Side-chain chemistry at the interface between a nanobody and a YgiT-type zinc finger protein

A surface that mixes charged, polar and hydrophobic groups poses a problem of balance: a binder gains by shielding nonpolar side chains from water, but must supply new partners for the polar groups it covers along with them. The site considered here, on a YgiT-type zinc finger domain-containing protein from Lentisphaerota, spreads such a mixture over strands, loops and helical surface.

Target sequence, possibly one domain of the protein: MICDNCGKNRAFKRKMTHSYGKGKNLVLIENIPVIDCPDCGEQVLTSDTLKEIENIRKGGDKQLKQRFIPVAQFA

Starting nanobody: EVQLQESGGGLVQAGGSLRLSCAASGRTDIIGQMGWFRQAPGKEREFVAEINWSIGIKYYADSVKGRFTISRDNAKNTVYLQMNSLKPEDTAVYYCAAEDDYDIDITYWGQGTQVTVSS

Computed backbone of the complex, before any changes:
Amino acid sequence: MICDNCGKNRAFKRKMTHSYGKGKNLVLIENIPVIDCPDCGEQVLTSDTLKEIENIRKGGDKQLKQRFIPVAQFA
Amino acid sequence: EVQLQESGGGLVQAGGSLRLSCAASGRTDIIGQMGWFRQAPGKEREFVAEINWSIGIKYYADSVKGRFTISRDNAKNTVYLQMNSLKPEDTAVYYCAAEDDYDIDITYWGQGTQVTVSS
């Protein structure tokens, strides 16, 4: 697909996982669609994806899957 | 907590370019995302661009796609907005903003920098 930054037709969609927030607001979001351009290095979210992430982060009543994650802390 | 200082605004002719900088200081370890908003006289503040602080993923308003590029320099705790192909409608005060990663309801704002694009 066409890259909005450099104009070359080499951009592609990929999926990523990223944790948002810290402390009690930490949420892990999997399978985030990202537009990636290998030629200029831009990695961009669509407006729909950004809105979905904001909805997830701001909560509301939807249940999220829970997983136990070991946490290590340096003193 | 977080202090933001913008620079790089000014007067430029249509078609020209400017680069804005926003330096963050204080508790910069709490920043999740940084970005730019703008406000023209008599209009509401509108979103321009945003970058995730840790992984560099970006989002642009439709009105600036292909003309503006957001980037960051982790060593300087600074975010940049490269503005190319400027139009008179880009005239506004540009504000740097940083989102608190521990409290999504908290946003830190800079004082703003004036960008004026003459025809």

All structures and outcomes below are computational predictions, and none has been confirmed by experiment. Residues are numbered sequentially along each chain, without an antibody numbering scheme. Each mutant is made from the current lead and compared with it. That role first falls to the starting nanobody, which cannot be placed reliably on the target.

1. D101N, in the binder's CDR3, is disfavored by the calculation. The swap turns a carboxylate into a neutral amide of almost the same size and shape, which suggests that the negative charge is useful here. Neither design has a dependable pose, so no particular contact can be held responsible. D101 is kept.

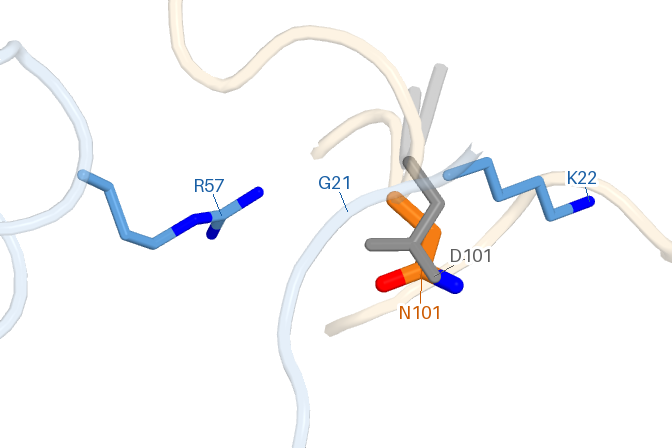
D101N is shown with target G21, K22 and R57, with the old side chain in gray, the new one in orange and target residues in blue. Throughout, dashed lines are the polar contacts of just the one model drawn; a bond that most other predictions lack is treated as absent in the text.

2. The calculation disfavors E50I and Y59W, made together in CDR2. One swap replaces an acid with a branched hydrocarbon, and the other replaces a phenol with a bulkier indole. The interface is uncertain before and after, and the loss cannot be divided between the two. Both are discarded.

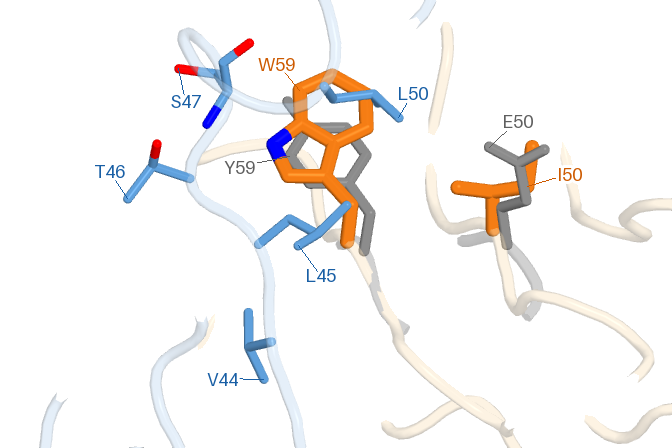
Y59W and E50I appear with target V44, L45, T46, S47 and L50.

3. The CDR2 mutant I55T is disfavored. Threonine keeps the β-branching of isoleucine but is smaller and carries a hydroxyl. With no trustworthy placement for either design, contacts offer no explanation, and the starting nanobody remains the current lead.

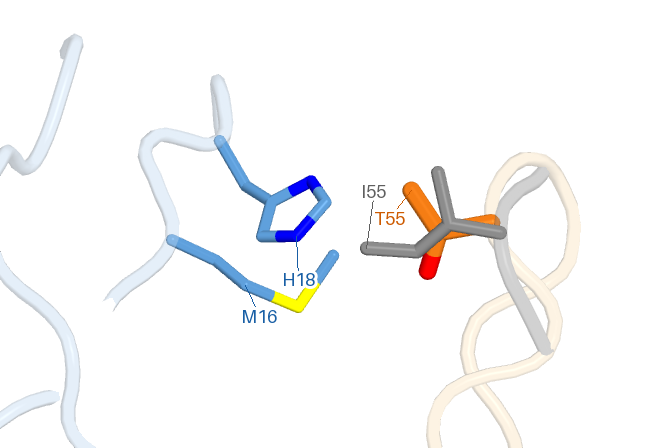
I55T is drawn with target M16 and H18.

4. K58Y, also in CDR2, is disfavored by the calculation. A flexible, positively charged side chain gives way to a neutral aromatic one. Either the lost charge or the added bulk could be the cause, and the poses are too uncertain to distinguish them. The binder retains its lysine.

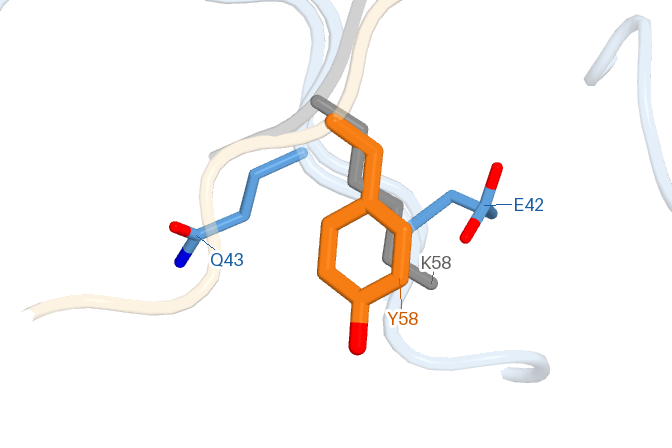
K58Y is shown alongside target E42 and Q43.

5. For I30L in CDR1, the calculation is essentially indifferent. The two side chains are hydrophobic isomers that differ in where they branch, so the chemical change is small. The mutant still lacks a well-defined position on the target, and the swap is not adopted.

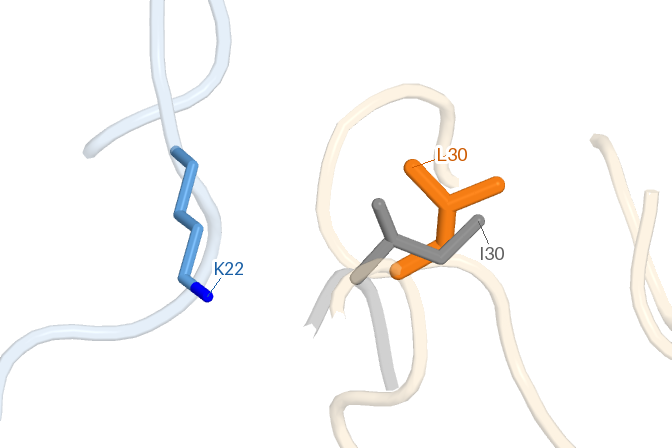
I30L appears with target K22.

6. The calculation disfavors the CDR2 swap I57S. Serine removes most of the hydrocarbon at this position and introduces a hydroxyl. A need for nonpolar bulk is a reasonable inference, although neither model is reliable enough to show what that bulk would touch. The current lead is unchanged.

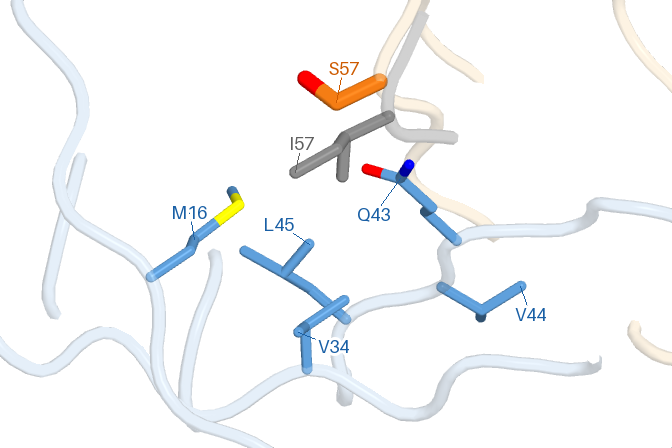
I57S is drawn with target M16, V34, Q43, V44 and L45.

7. K58S in CDR2 is disfavored, and the complex remains poorly defined. Small serine and large tyrosine have now both fared worse than lysine at this binder position. Excess bulk cannot account for both results, which makes the loss of the long, cationic side chain the likelier common cause. Lysine stays.

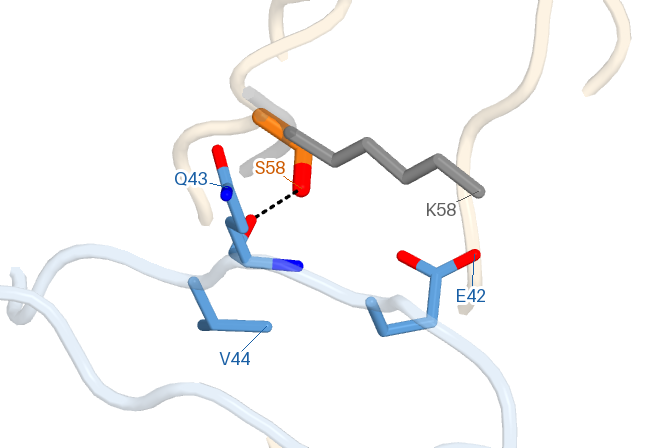
K58S is shown with target E42, Q43 and V44.

8. The CDR3 mutant Y102K is disfavored by the calculation. It gives up a flat aromatic surface and adds a positive charge to an acidic loop. Either change might matter, but no credible pose is available to say which, and the swap is dropped.

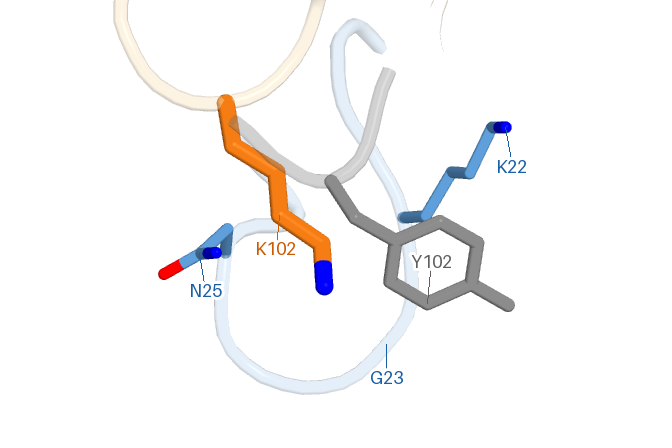
Y102K appears alongside target K22, G23 and N25.

9. I55N in CDR2 and I104L in CDR3 are together favored by the calculation. Where there was no reliable pose, there is now a defined interface. Binder N55 rests against target H18, while binder L104 lies against target N25 and R57 and makes a backbone hydrogen bond with target K58. Both swaps remove a β-branched residue, which may let the loops adopt shapes better suited to the site, but neither can be credited alone. This double mutant becomes the current lead.

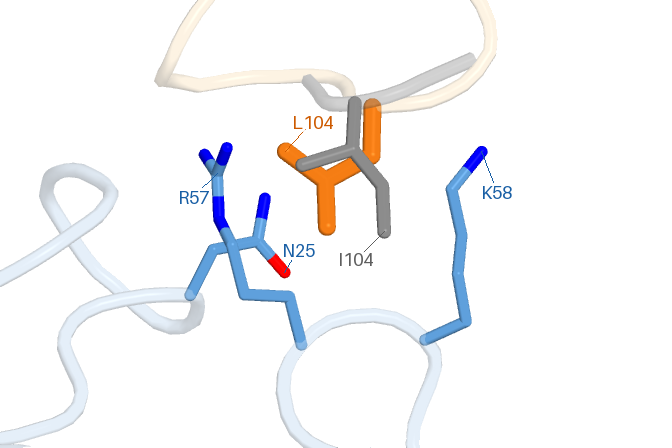
I104L is drawn with target N25, R57 and K58.

10. The paired CDR3 swaps Y102K and D103S are strongly disfavored. In the current lead, Y102 lies over target loop residues K22 and G23 and forms a backbone hydrogen bond with target N25, which binder D103 only grazes. The mutant can no longer be placed with confidence. A lysine beside target K22 could be repelled, particularly once a neighboring acid is removed, although the two effects are not separated here. Neither swap is kept.

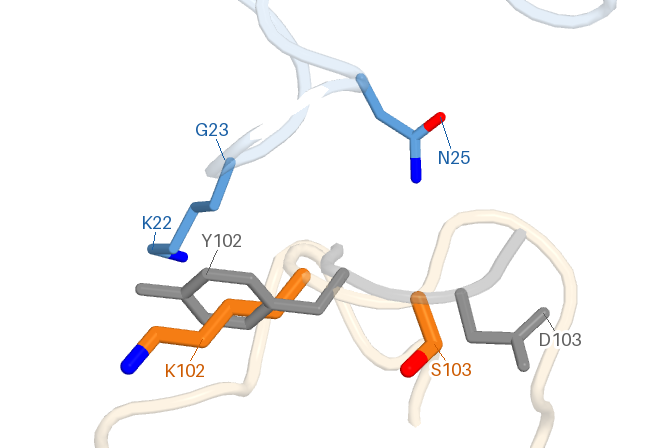
The Y102K and D103S mutant is laid onto the earlier design's pose, with target K22, G23 and N25.

11. The calculation strongly disfavors Y102G in CDR3. The ring that covered target K22 and G23 is gone, and so is the defined pose. Because glycine adds no charge, repulsion cannot be the general explanation for losses at this position. The lysine and glycine mutants together suggest that the tyrosine's packing matters, and glycine may also make the loop too flexible. Y102 is retained.

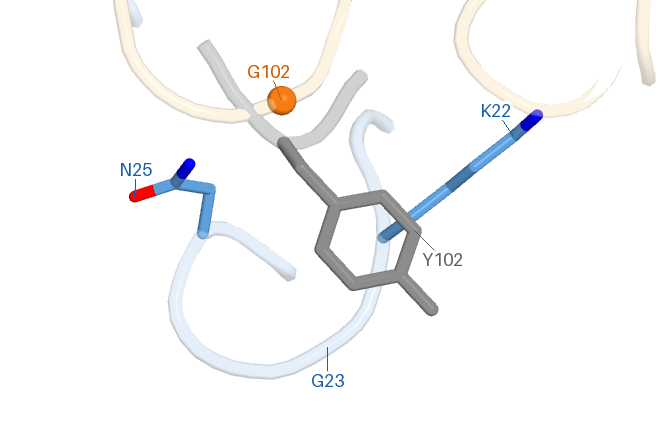
Y102G is shown with target K22, G23 and N25.

12. Combining K58N in CDR2 with L104S in CDR3 is heavily disfavored. In the current lead, binder K58 lies along target E42 and forms a salt bridge with it, while its main chain hydrogen-bonds to the main chain of target Q43 and L45, as in paired strands. Asparagine could in principle keep those backbone bonds, but not the salt bridge. Serine, meanwhile, offers little of the surface that L104 presents to target N25 and R57. Either loss could explain why the mutant has no dependable pose, and it is set aside.

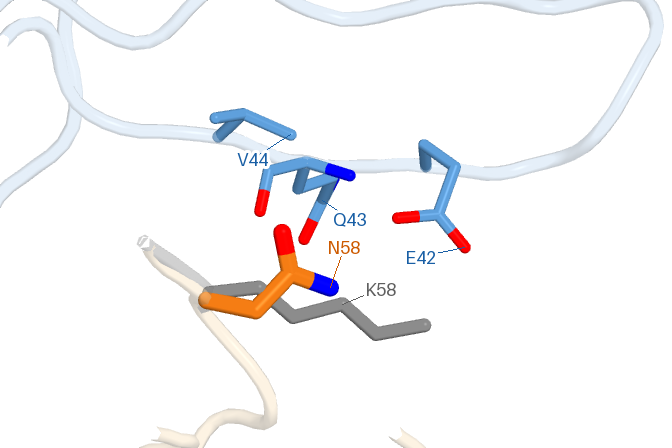
K58N is shown with target E42, Q43 and V44, with the mutant laid onto the earlier design's pose.

13. The CDR2 double mutant carrying N52W and N55L is strongly disfavored by the calculation. Beforehand, binder N52 only brushes target Y20 and binder N55 sits against target H18; afterward, the placement is uncertain. Tryptophan may be too large for the available space, or leucine may suit the histidine's surroundings less well than an amide does. Added hydrophobic surface is evidently no guarantee of improvement, and both asparagines stay.

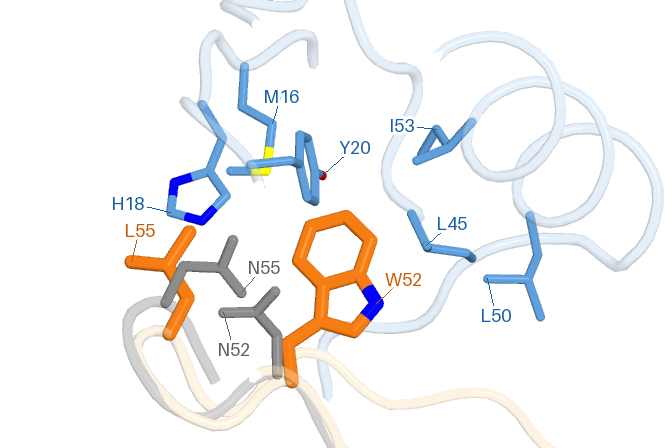
N52W and N55L appear with target M16, H18, Y20, L45, L50 and I53.

14. The calculation favors Q33I in CDR1. Glutamine and isoleucine alike make only marginal contact with target R57, so direct packing does not explain the gain. The difference appears elsewhere, in a new salt bridge between E99 of the binder's CDR3 and that same arginine. Isoleucine may help position the acid, or removing the amide may free it from a competing interaction. The mutant becomes the current lead.

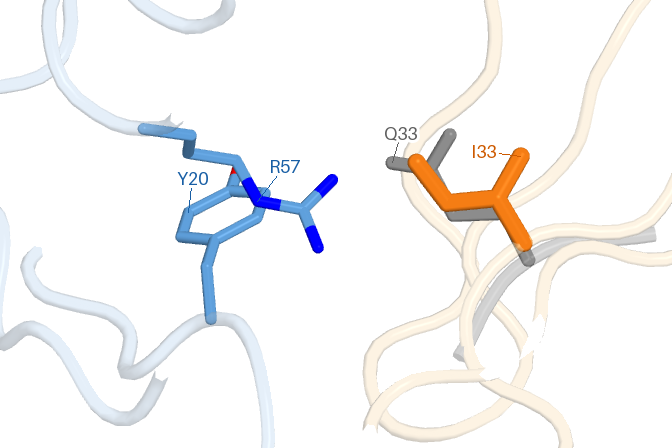
Q33I is drawn with target Y20 and R57.

15. D101Q in CDR3 is sharply disfavored. In the current lead, D101 nestles against target G21 and K22 and forms salt bridges with target K22 and R57. Its main chain also bonds to that of K22, and a further backbone hydrogen bond links it to target N25. With the longer, neutral glutamine, no reliable pose remains. Since asparagine was also disfavored in the starting nanobody, the simplest inference is that these basic target residues call for a negative charge. D101 is kept.

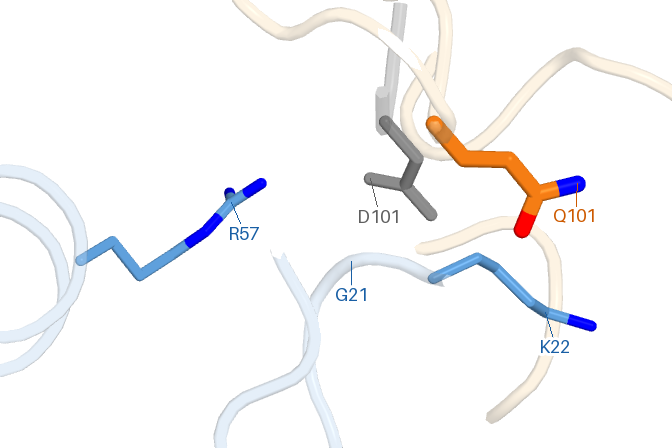
D101Q is shown alongside target G21, K22 and R57.

16. The CDR2 swap Y59R is strongly disfavored by the calculation. The tyrosine covers target T46, S47 and L50, where a strand leads into a helix, whereas the arginine mutant has no settled placement. These target residues are uncharged, so they probably accommodate an aromatic ring better than a guanidinium group that is costly to remove from water. The current lead keeps Y59.

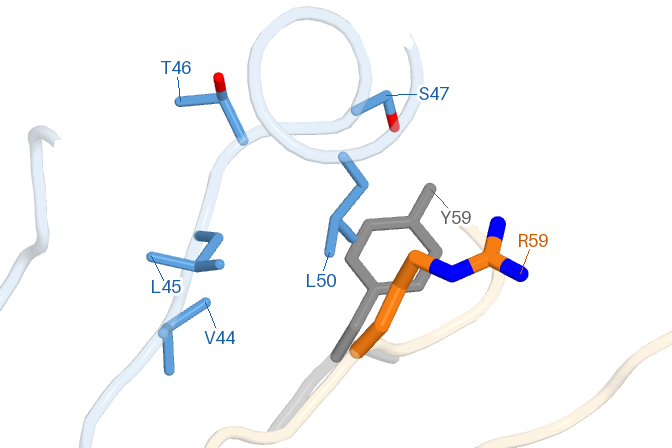
Y59R appears with target V44, L45, T46, S47 and L50.

17. I57L in CDR2 is favored. Isoleucine already contacts target H18, Q43 and L45, and leucine preserves these contacts while also reaching target V34. Nearby, binder E50 comes to rest against target L50. Moving the branch one carbon outward seems to improve the fit to the target's strands without sacrificing nonpolar bulk, a reading consistent with the earlier loss for serine. The swap is carried into the current lead.

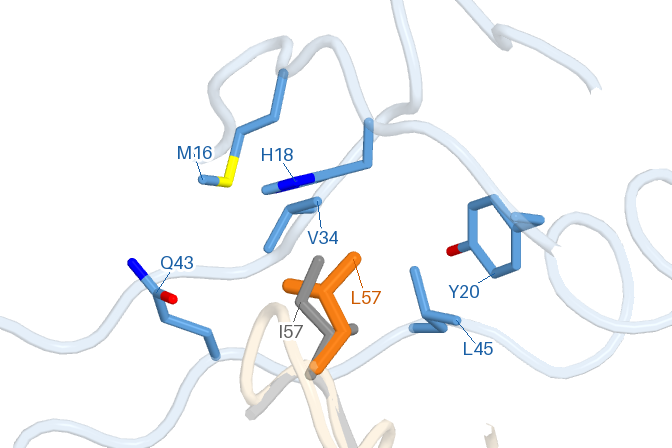
I57L is drawn with target M16, H18, Y20, V34, Q43 and L45.

18. The calculation favors M34V in CDR1 combined with S54N in CDR2. Binder position 34 has no persistent contact with the target as either methionine or valine, and position 54 goes from none to a glancing contact with target K22. The adjacent binder residue N55, however, gains a hydrogen bond to target Y20. An indirect adjustment of CDR2 is plausible, although it cannot be assigned to either swap. Both are kept.

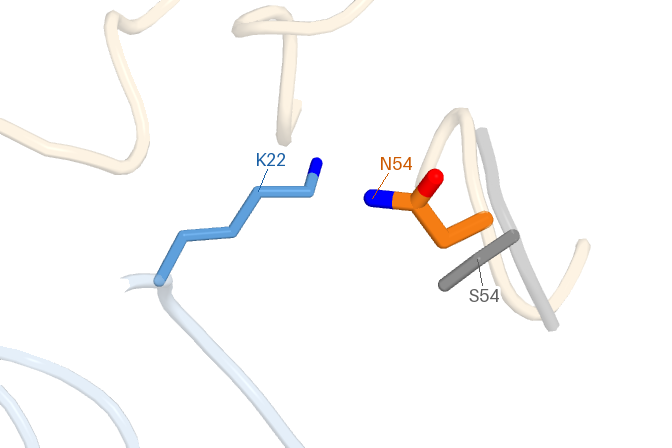
S54N is shown with target K22.

The best design overall is this last mutant, which carries Q33I, M34V, S54N, I55N, I57L and I104L. It is strongly favored over the starting nanobody, and its interface is predicted with confidence.

Final sequence: EVQLQESGGGLVQAGGSLRLSCAASGRTDIIGIVGWFRQAPGKEREFVAEINWNNGLKYYADSVKGRFTISRDNAKNTVYLQMNSLKPEDTAVYYCAAEDDYDLDITYWGQGTQVTVSS

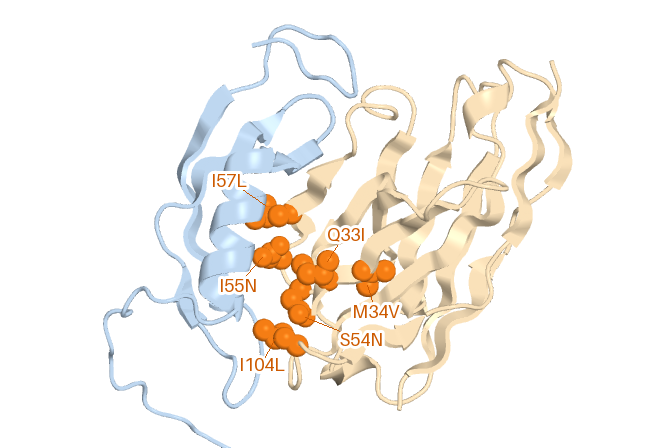
The whole final complex is shown with the target in pale blue, the binder in pale orange and the side chains that differ from the start as orange spheres.

The predictions favor a binder that meets each part of this site with different chemistry. Toward the basic region around target K22 and R57, they favor an acidic CDR3, with D101 bridging both residues and E99 pairing with the arginine. Aromatic Y102 and aliphatic L104 supply the surrounding packing, and D29 in CDR1 adds a backbone hydrogen bond with target K22.

Along the target's strands and the start of its helix, the preference is for a CDR2 that pairs backbone to backbone and presents an amide at 55, leucine at 57, lysine at 58 and tyrosine at 59. The modelled interface extends into the framework, where binder Y60 hydrogen-bonds to target E42 and touches target V44, and binder T69 hydrogen-bonds to target N5; neither position was varied. Binder E50 sits near the like-charged target E54, but its only swap came in a disfavored pair, so the value of removing that charge is unresolved.

The calculations argue against neutralizing binder D101 or K58, replacing the tyrosines at 59 and 102, or making position 57 small and polar. Added hydrophobic bulk at 52 and 55 is also disfavored, at least in combination. What they favor is keeping the charged and aromatic anchors intact while making modest changes of shape and polarity around them.